The target is RuvC from the Patescibacteria group, a nuclease of the family that cuts Holliday junctions during DNA recombination.

Target sequence: MKVLGLDPGTHRVGWGVIEGNALKQNLLASGCLELPPHTELGVYLQAIYANTKNLLDTYKPDLVAIEKLFFQKNLKTAISVAQARGVMLLAISELGYSVVELSPNTIKSAVTGNGAANKKDVARMVGLLLGSQKERLDDTSDALGAAISALVMNKI

The site centres on a target helix bearing Asp121, Arg124, Met125, Leu128 and Leu129. On one side lies the stretch from Ala110 to Asn114, and on the other lie Ala22 to Gln25, with Val152 and Lys155 nearby. The starting design is a 67-residue minibinder that meets this surface with its first two helices.

Starting sequence: SPFTEEEKEEILILIRQIMILAKDIKEDIAENGKASSSDLNMLKNLLKKLYKNSPDAYAIVIEVISQ

In silico complex, binder last:
């Protein structure tokens, strides 16, 4: 099964594509969409939409995994992430792909065995499970963690 | 078997995670003389979860990783 993981940020989108099952996951590709600081919101959202469609057309995943929007201390950040997620979900739905939304605790538990794990432990375990270099995972570990969690929780 | 297919798969996933992490910890000890406290704590948490799911699987895995 092929899974595309997505991690929307304020000015950055991490993504990763894995293939496998609950017992074995292989990294196919990963990357990060970055735009210059202070990029106008409409331009950023257009780039997210185009990038999401391009990833879906290129990799044709069986499933898209995205972390559920969690309560954030900074309201401005929460709104920005929600806008990015909305644009991603629109692209996914428009092209007819399936999506699973995963809680942070589900991702942490699936990857590390501990639902209260910190991000460093999640990134560490993502690297070990995929056999990937640490540097490449700094911007993509959350997207890859979501994708791994989808395979671990989806037993087909 | 007393386990459902879902329960068996959960046990196998835990075993894989433990074996991968334990291998890396052993390599770190061989190369650097010690393991990180973060890695050891993560291994401890995975082993606790394995024990809750299957004390028999835990006993086998402890023997294997202790070599």
């Amino acid at each position: 099964m092929k899974v595309l993981g997505l991690d929307p940020g304020t000015h950055r989108v991490g993504w990763g594509v894995i293939e496998g099952n609950a017992l074995k996951q292989n990294l196919l590709a990963s990357g990060c969409l970055e735009l210059p600081p202070h990029t106008e919101l409409g331009v950023y959202l257009q780039a997210i939409y185009a990038n999401t469609k391009n990833l879906l057309d290129t990799y044709k995943p069986d499933l898209v995994a995205i972390e559920k929007l969690f309560f954030q201390k900074n309201l401005k950040t929460a709104i920005s992430v929600a806008q990015a997620r909305g644009v991603m979900l629109l692209a996914i739905s428009e092209l007819g792909y399936s999506v699973v939304e995963l809680s942070p605790n589900t991702i942490k538990s699936a990857v590390t065995g501990n639902g209260a794990a910190n991000k460093k432990d999640v990134a560490r375990m993502v690297g070990l499970l995929l056999g990937s270099q640490k540097e490449r995972l700094d911007d993509t570990s959350d997207a890859l963690g979501a994708a791994i969690s989808a395979l671990v929780m989806n037993k087909i | 078997s007393p386990f459902t297919e879902e329960e068996k798969e959960e046990i196998l996933i835990l075993i894989r995670q433990i074996m991968i992490l334990a291998k890396d910890i052993k390599e770190d000890i061989a190369e650097n003389g010690k393991a990180s406290s973060s890695d050891l704590n993560m291994l401890k948490n995975l082993l606790k979860k394995l024990y809750k799911n299957s004390p028999d699987a835990y006993a086998i895995v402890i023997e294997v990783i202790s070599q």

All structures and binding effects described here are computer predictions, not measurements. Each step makes one or two substitutions in the incumbent, the best binder so far, and is compared with it.

## Step 1: Arg16

With phenylalanine in place of Arg16, predicted affinity falls sharply. The binder's arginine hydrogen-bonds to target Gln25 and the backbone of Leu23 and Leu129, and rests against Leu23. Phenylalanine cannot donate those bonds, which may be why no reliable binding pose emerges. Arg16 stays.

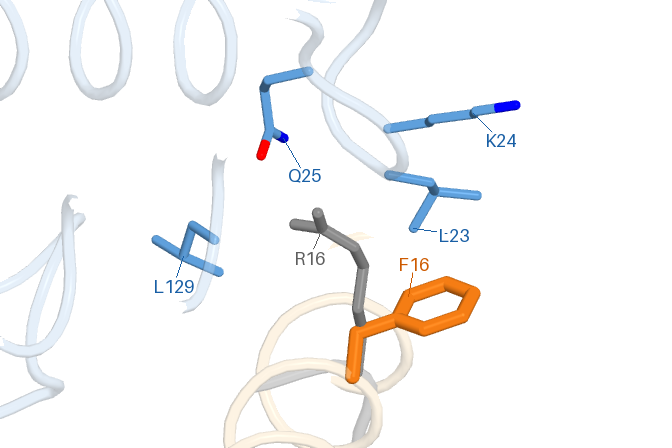
Phenylalanine in place of Arg16 near target Leu23, Gln25 and Leu129, with the old side chain gray, the new one orange and target residues blue. Each close-up shows one of several predicted models, with close polar atoms joined by dashes; a bond that most other predictions lack is treated as absent in the text.

## Step 2: Leu21

Lysine in place of Leu21 brings a steep fall in predicted affinity, and the model cannot place the binder with confidence. The leucine only grazes target Leu128, so lost contacts explain little; a charge may be unwelcome beside this hydrophobic patch. Leucine is retained.

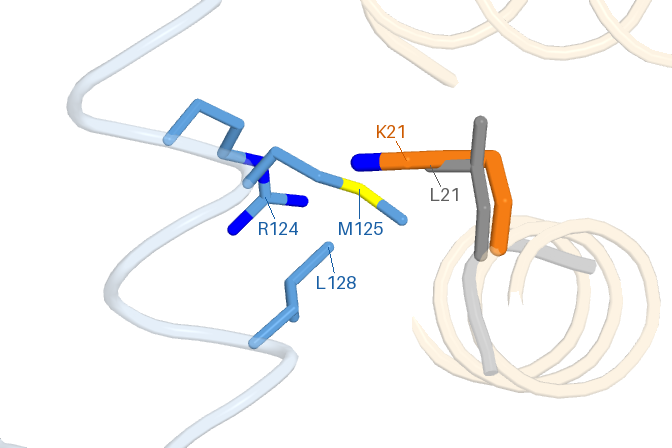
Lysine in place of Leu21, laid onto the earlier pose beside target Arg124, Met125 and Leu128.

## Step 3: Glu9

Isoleucine in place of Glu9 makes predicted affinity rise sharply. The glutamate lay against target Ala22 and Lys155, while isoleucine touches only Lys155. Binder Glu10 gains a salt bridge to that lysine, and binder Ile13 leaves target Leu23. A nonpolar side chain plausibly suits the hydrocarbon stem of Lys155 better. This variant becomes the incumbent.

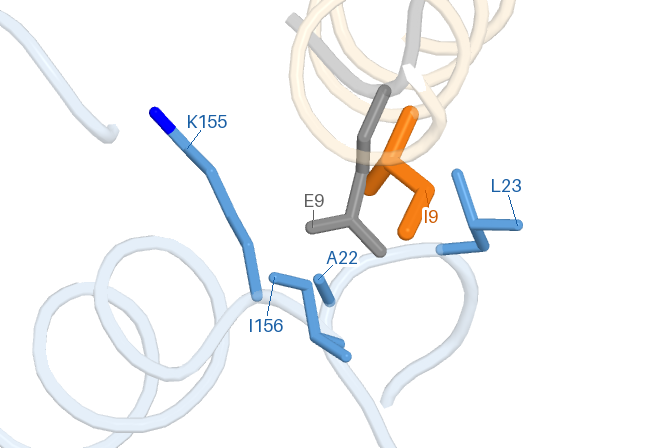
Isoleucine in place of Glu9, with target Ala22, Leu23 and Lys155.

## Step 4: Arg16

Predicted affinity falls a long way with proline in place of Arg16, and no dependable pose is found. Like phenylalanine, proline cannot supply the arginine's hydrogen bonds to target Leu23, Gln25 and Leu129, and it may also distort the helix. The substitution is dropped.

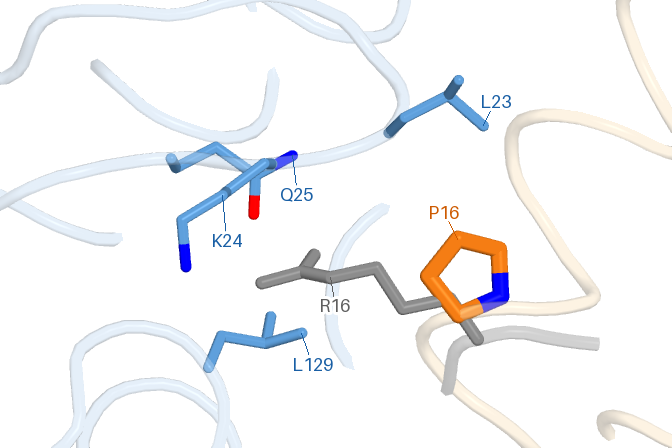
Proline in place of Arg16, with target Leu23, Gln25 and Leu129.

## Step 5: Glu31

Lysine in place of Glu31 leaves predicted affinity about level. Neither side chain makes lasting contact with the target, which probably explains why reversing the charge matters so little. The incumbent stands.

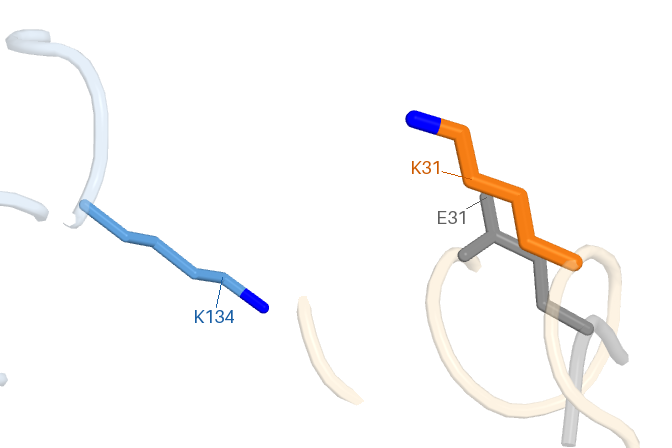
Lysine in place of Glu31, with target Lys134.

## Step 6: Leu21 and Asp24

With phenylalanine in place of Leu21 and glutamate in place of Asp24, predicted affinity falls steeply. In the incumbent, Leu21 brushes target Met125 and Leu128, while Asp24 forms salt bridges with target Arg124 and Lys134 and sits against Leu128. Both replacements are larger and might crowd the target helix, but the pose is too uncertain to tell, and their effects cannot be separated. Neither is kept.

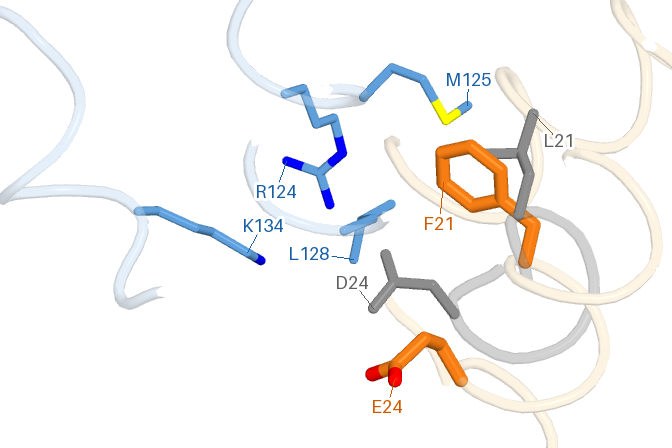
Phenylalanine in place of Leu21 and glutamate in place of Asp24, with target Arg124, Met125, Leu128 and Lys134.

## Step 7: Leu21 and Met42

Isoleucine in place of Leu21, together with histidine in place of Met42, produces a large fall in predicted affinity and no trustworthy pose. The binder's flexible methionine fits against target Thr112, Asp121 and Arg124, which a rigid, polar ring may do poorly. The altered branching at position 21 could equally be responsible. Both are discarded.

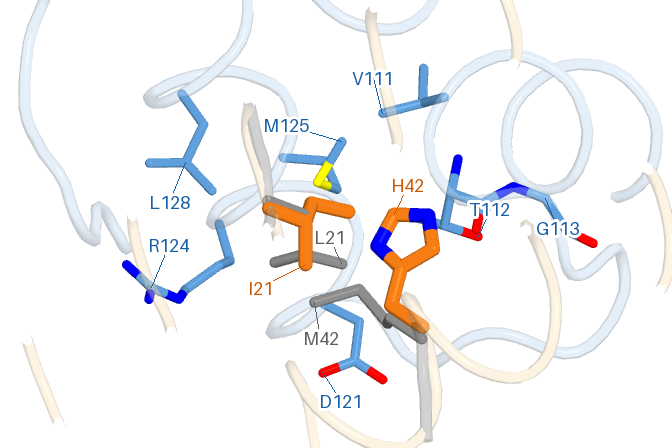
Isoleucine in place of Leu21 and histidine in place of Met42, laid onto the earlier pose near target Thr112, Asp121, Arg124 and Leu128.

## Step 8: Glu10

When tyrosine stands in place of Glu10, predicted affinity falls heavily. The glutamate lies against target Lys155 and pairs with its charge, whereas tyrosine finds no stable contact. The lost pairing may contribute, though it need not be the whole explanation. Glu10 remains.

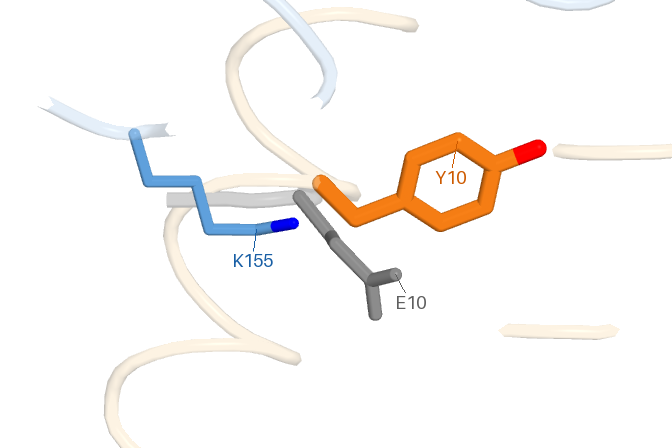
Tyrosine in place of Glu10, with target Lys155.

## Step 9: Lys49

Alanine in place of Lys49 makes little difference to predicted affinity. The lysine hydrogen-bonds to target Ser109 and leans on Gly113, which alanine merely skims. These peripheral contacts appear to be worth little, and the incumbent is unchanged.

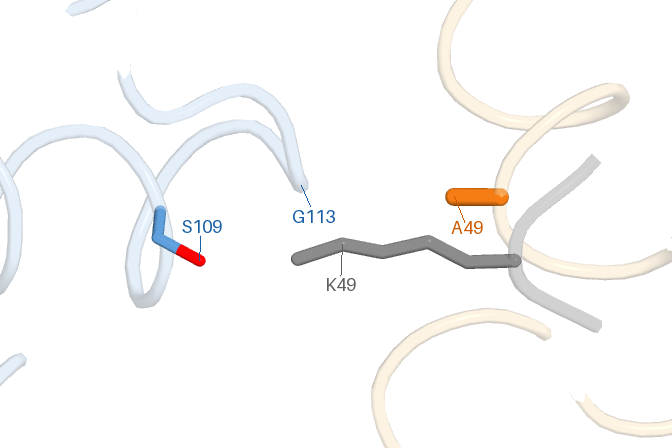
Alanine in place of Lys49, with target Ser109 and Gly113.

## Step 10: Leu46

Predicted affinity holds roughly steady with phenylalanine in place of Leu46. The ring keeps leucine's contact with target Thr112 and adds Gly113 and Met125, but binder Gln17 loses its own contact with Met125. Gain and loss may cancel. Leucine stays.

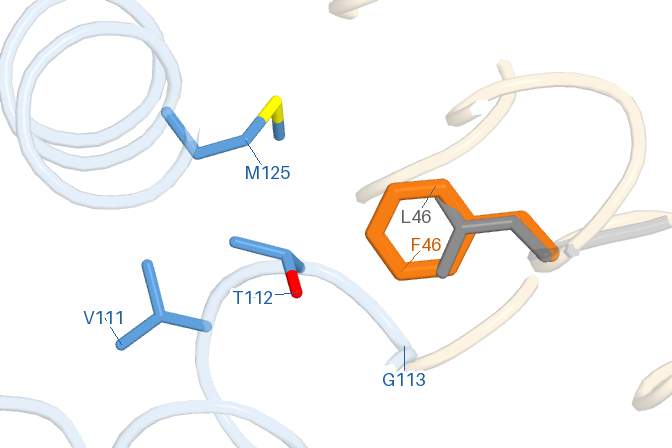
Phenylalanine in place of Leu46, with target Thr112, Gly113 and Met125.

## Step 11: Asp28

With glycine in place of Asp28, predicted affinity scarcely moves. The aspartate's salt bridge to target Arg124 disappears, as does binder Met42's contact with that arginine. Binder Asp24 and Asp39 are still available to pair with Arg124, so this bridge may be redundant. The incumbent is retained.

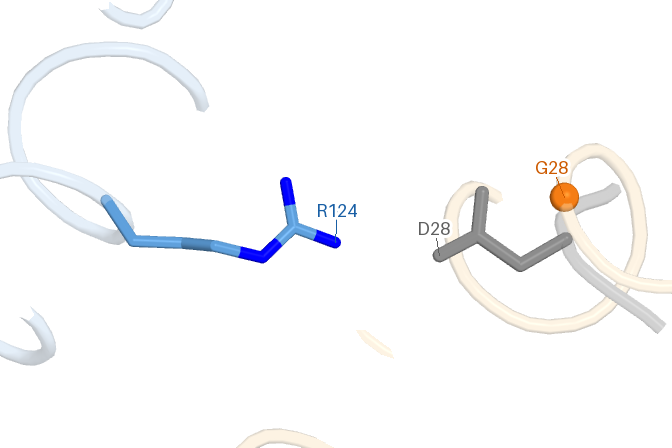
Glycine in place of Asp28, with target Arg124.

## Step 12: Gln17

Predicted affinity rises with tyrosine in place of Gln17. Tyrosine preserves the glutamine's hydrogen bond to the backbone of target Ala110 and its contact with Met125, while also reaching Val111 and Leu129. Covering more hydrophobic surface with a group that still donates a hydrogen bond seems to outweigh the losses elsewhere: binder Leu46 loosens from target Thr112, and binder Lys49 lets go of target Ser109. Tyr17 is carried forward.

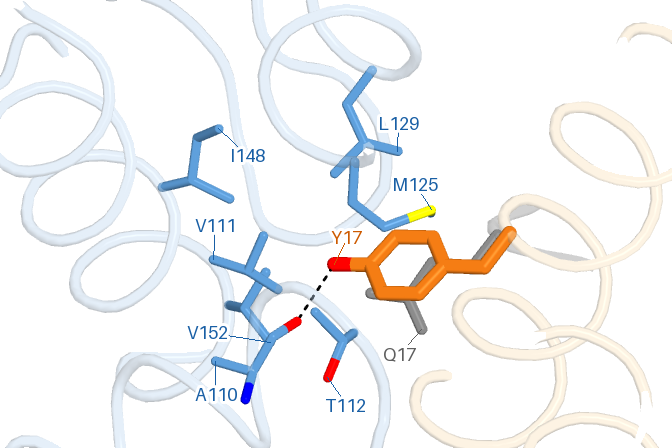
Tyrosine in place of Gln17, with target Ala110, Val111, Met125 and Leu129.

## Step 13: Asp24

Tryptophan in place of Asp24 makes predicted affinity fall. The ring keeps contact with target Leu128 and reaches Gln133, but the salt bridge to Arg124 goes, and binder Lys49 slips off target Gly113. The lost charge could matter, though bulk is the feature shared with the glutamate of step 6. Tryptophan is not adopted.

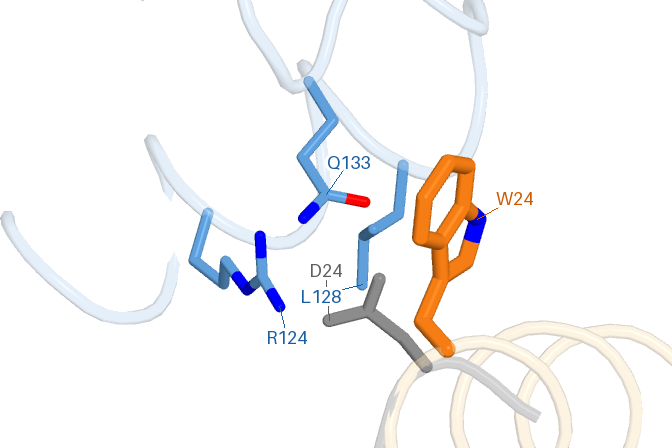
Tryptophan in place of Asp24, with target Arg124, Leu128 and Gln133.

## Step 14: Leu46

A large fall in predicted affinity follows from histidine in place of Leu46. Leucine now only brushes target Thr112 and Gly113, whereas histidine sits against Thr112 and hydrogen-bonds to its backbone. Binder Ile13, Leu21 and Met42 gain contacts too, so the contacts do not explain the result. Since phenylalanine was tolerated, the cost of burying a polar ring is one possibility. Leu46 stays.

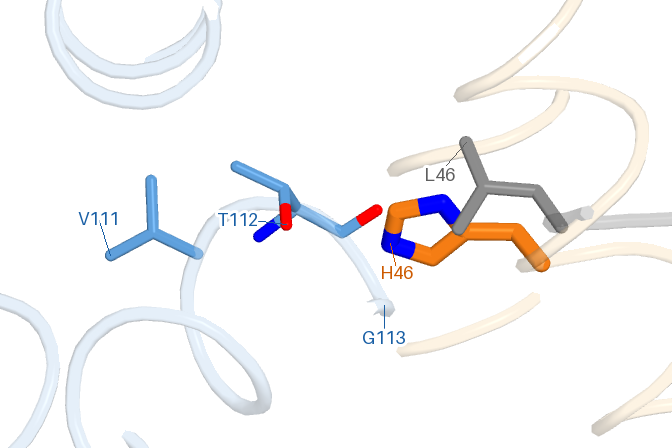
Histidine in place of Leu46, with target Val111, Thr112 and Gly113.

## Step 15: Ser38

With tyrosine in place of Ser38, predicted affinity falls markedly. The serine hydrogen-bonds to target Asp121; tyrosine gives up that bond and lies against Lys120, while binder Lys49 loses target Gly113. Tyrosine's hydroxyl is probably too far from the backbone to do serine's job. The serine is kept.

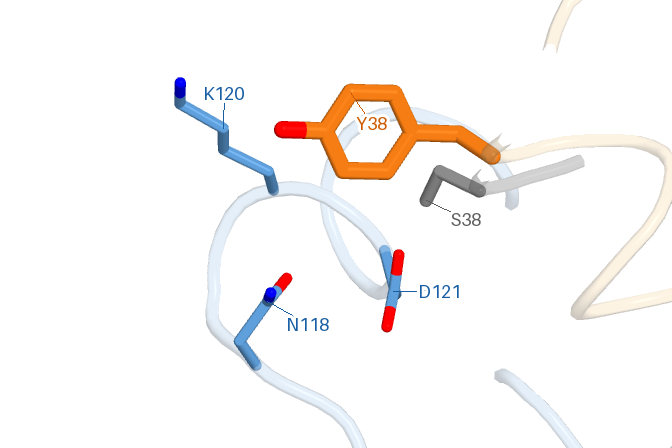
Tyrosine in place of Ser38, with target Lys120 and Asp121.

## Step 16: Ile9

Leucine in place of Ile9 leaves predicted affinity much as it was. Leucine adds target Ala22 and Leu23 to the contact with Lys155, while binder Glu10 loses both its packing and its salt bridge there. Either aliphatic residue seems to serve, and the bridge is evidently replaceable, so it probably does not fully explain steps 3 and 8. Isoleucine remains.

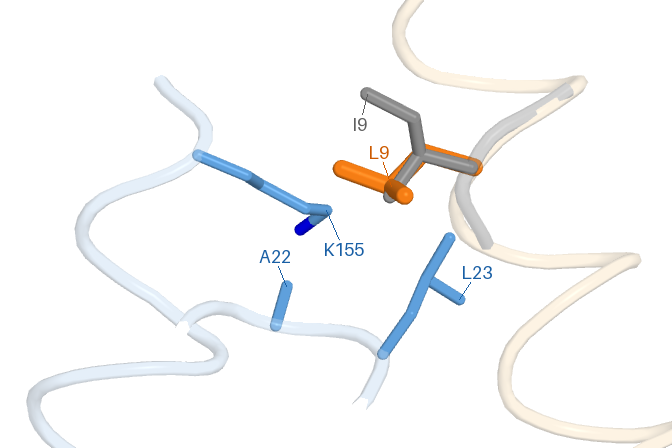
Leucine in place of Ile9, with target Ala22, Leu23 and Lys155.

## Step 17: Tyr17

Predicted affinity falls with methionine in place of Tyr17. Methionine touches target Val111, Thr112 and Met125, and binder Leu21 also settles against Met125, but the Ala110 hydrogen bond and Leu129 contact vanish. Hydrophobicity alone appears insufficient here, and the incumbent keeps its tyrosine.

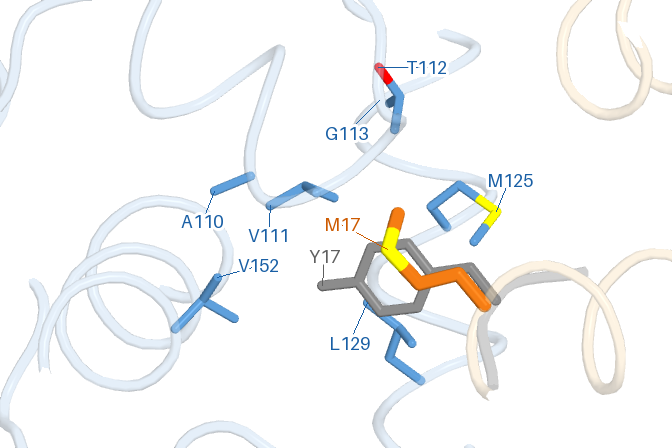
Methionine in place of Tyr17, with target Ala110, Val111, Thr112, Met125 and Leu129.

## Step 18: Asp24 and Asn45

With alanine in place of Asp24 and tyrosine in place of Asn45, predicted affinity rises. Alanine gives up the salt bridge to target Arg124 but still touches Leu128, and tyrosine lies against target Asn114, which the asparagine hardly reached. Binder Tyr17 and Leu46 gain target Thr112 and Gly113 respectively, while binder Lys49 loses its packing on Gly113.

Neither substitution can be credited alone, but the pair suggests that position 24 can do without its charge and that tryptophan's trouble was size. Both enter the incumbent.

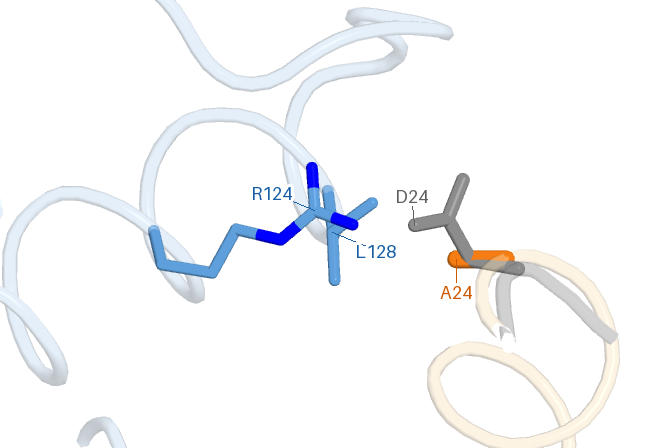
Alanine in place of Asp24, with target Arg124 and Leu128.

## Step 19: Asp39 and Met42

Tryptophan in place of Asp39, combined with asparagine in place of Met42, makes predicted affinity fall. Tryptophan trades a salt bridge with target Arg124 for a hydrogen bond to Asp121 and contact with Asp121, Arg124 and Leu128. Asparagine bonds to target Asn114 but abandons methionine's packing on Asp121, Arg124 and Met125. Binder Ile9, Tyr17 and Ile20 gain contacts, while binder Ala24 leaves target Leu128. The lost bridge, the lost methionine packing or both may be responsible. Neither substitution is kept.

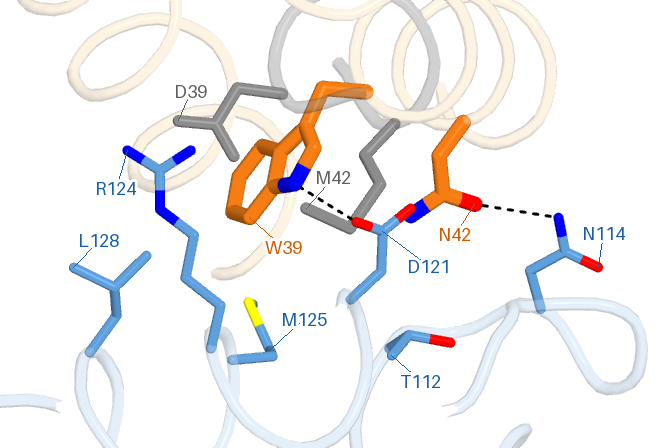
Tryptophan in place of Asp39 and asparagine in place of Met42, with target Asn114, Asp121, Arg124, Met125 and Leu128.

## What the target wants

The best design is the one from step 18, carrying Ile9, Tyr17, Ala24 and Tyr45. Its predicted affinity is far above that of the start, and its interface is modelled with confidence.

Final sequence: SPFTEEEKIEILILIRYIMILAKAIKEDIAENGKASSSDLNMLKYLLKKLYKNSPDAYAIVIEVISQ

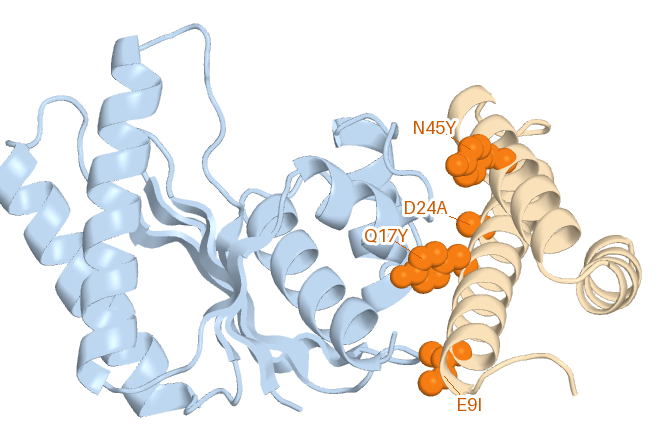
The final complex, with the target pale blue, the binder pale orange and side chains that differ from the start as orange spheres.

On the binder's first helix, the predictions favor an aliphatic residue at position 9 against target Lys155, with Glu10 beside it. They favor arginine at 16 for hydrogen bonds to target Gln25 and the backbone of Leu23 and Leu129. At 17 they favor tyrosine, which bonds to the backbone of target Ala110 while covering Val111, Thr112, Met125 and Leu129. Binder Ile20 and a small residue at 24 rest on target Leu128, and Leu21 is best left alone despite its light contact.

On the second helix, they favor Ser38 near target Asp121 and a nonpolar residue at 46 near target Gly113. Binder Asp39 pairs with target Arg124, Met42 lies along the target helix, and Tyr45 meets target Asn114, though these were changed only in pairs. Binder positions 28, 31 and 49 tolerate the substitutions tried.

The predictions argue against removing the hydrogen-bond donors at binder positions 16 and 17, or placing a bulky ring at 10, 24 or 38, lysine at 21 or histidine at 46. Extra contacts alone are a poor guide: the predictions favor side chains whose size and polarity match the patch they cover.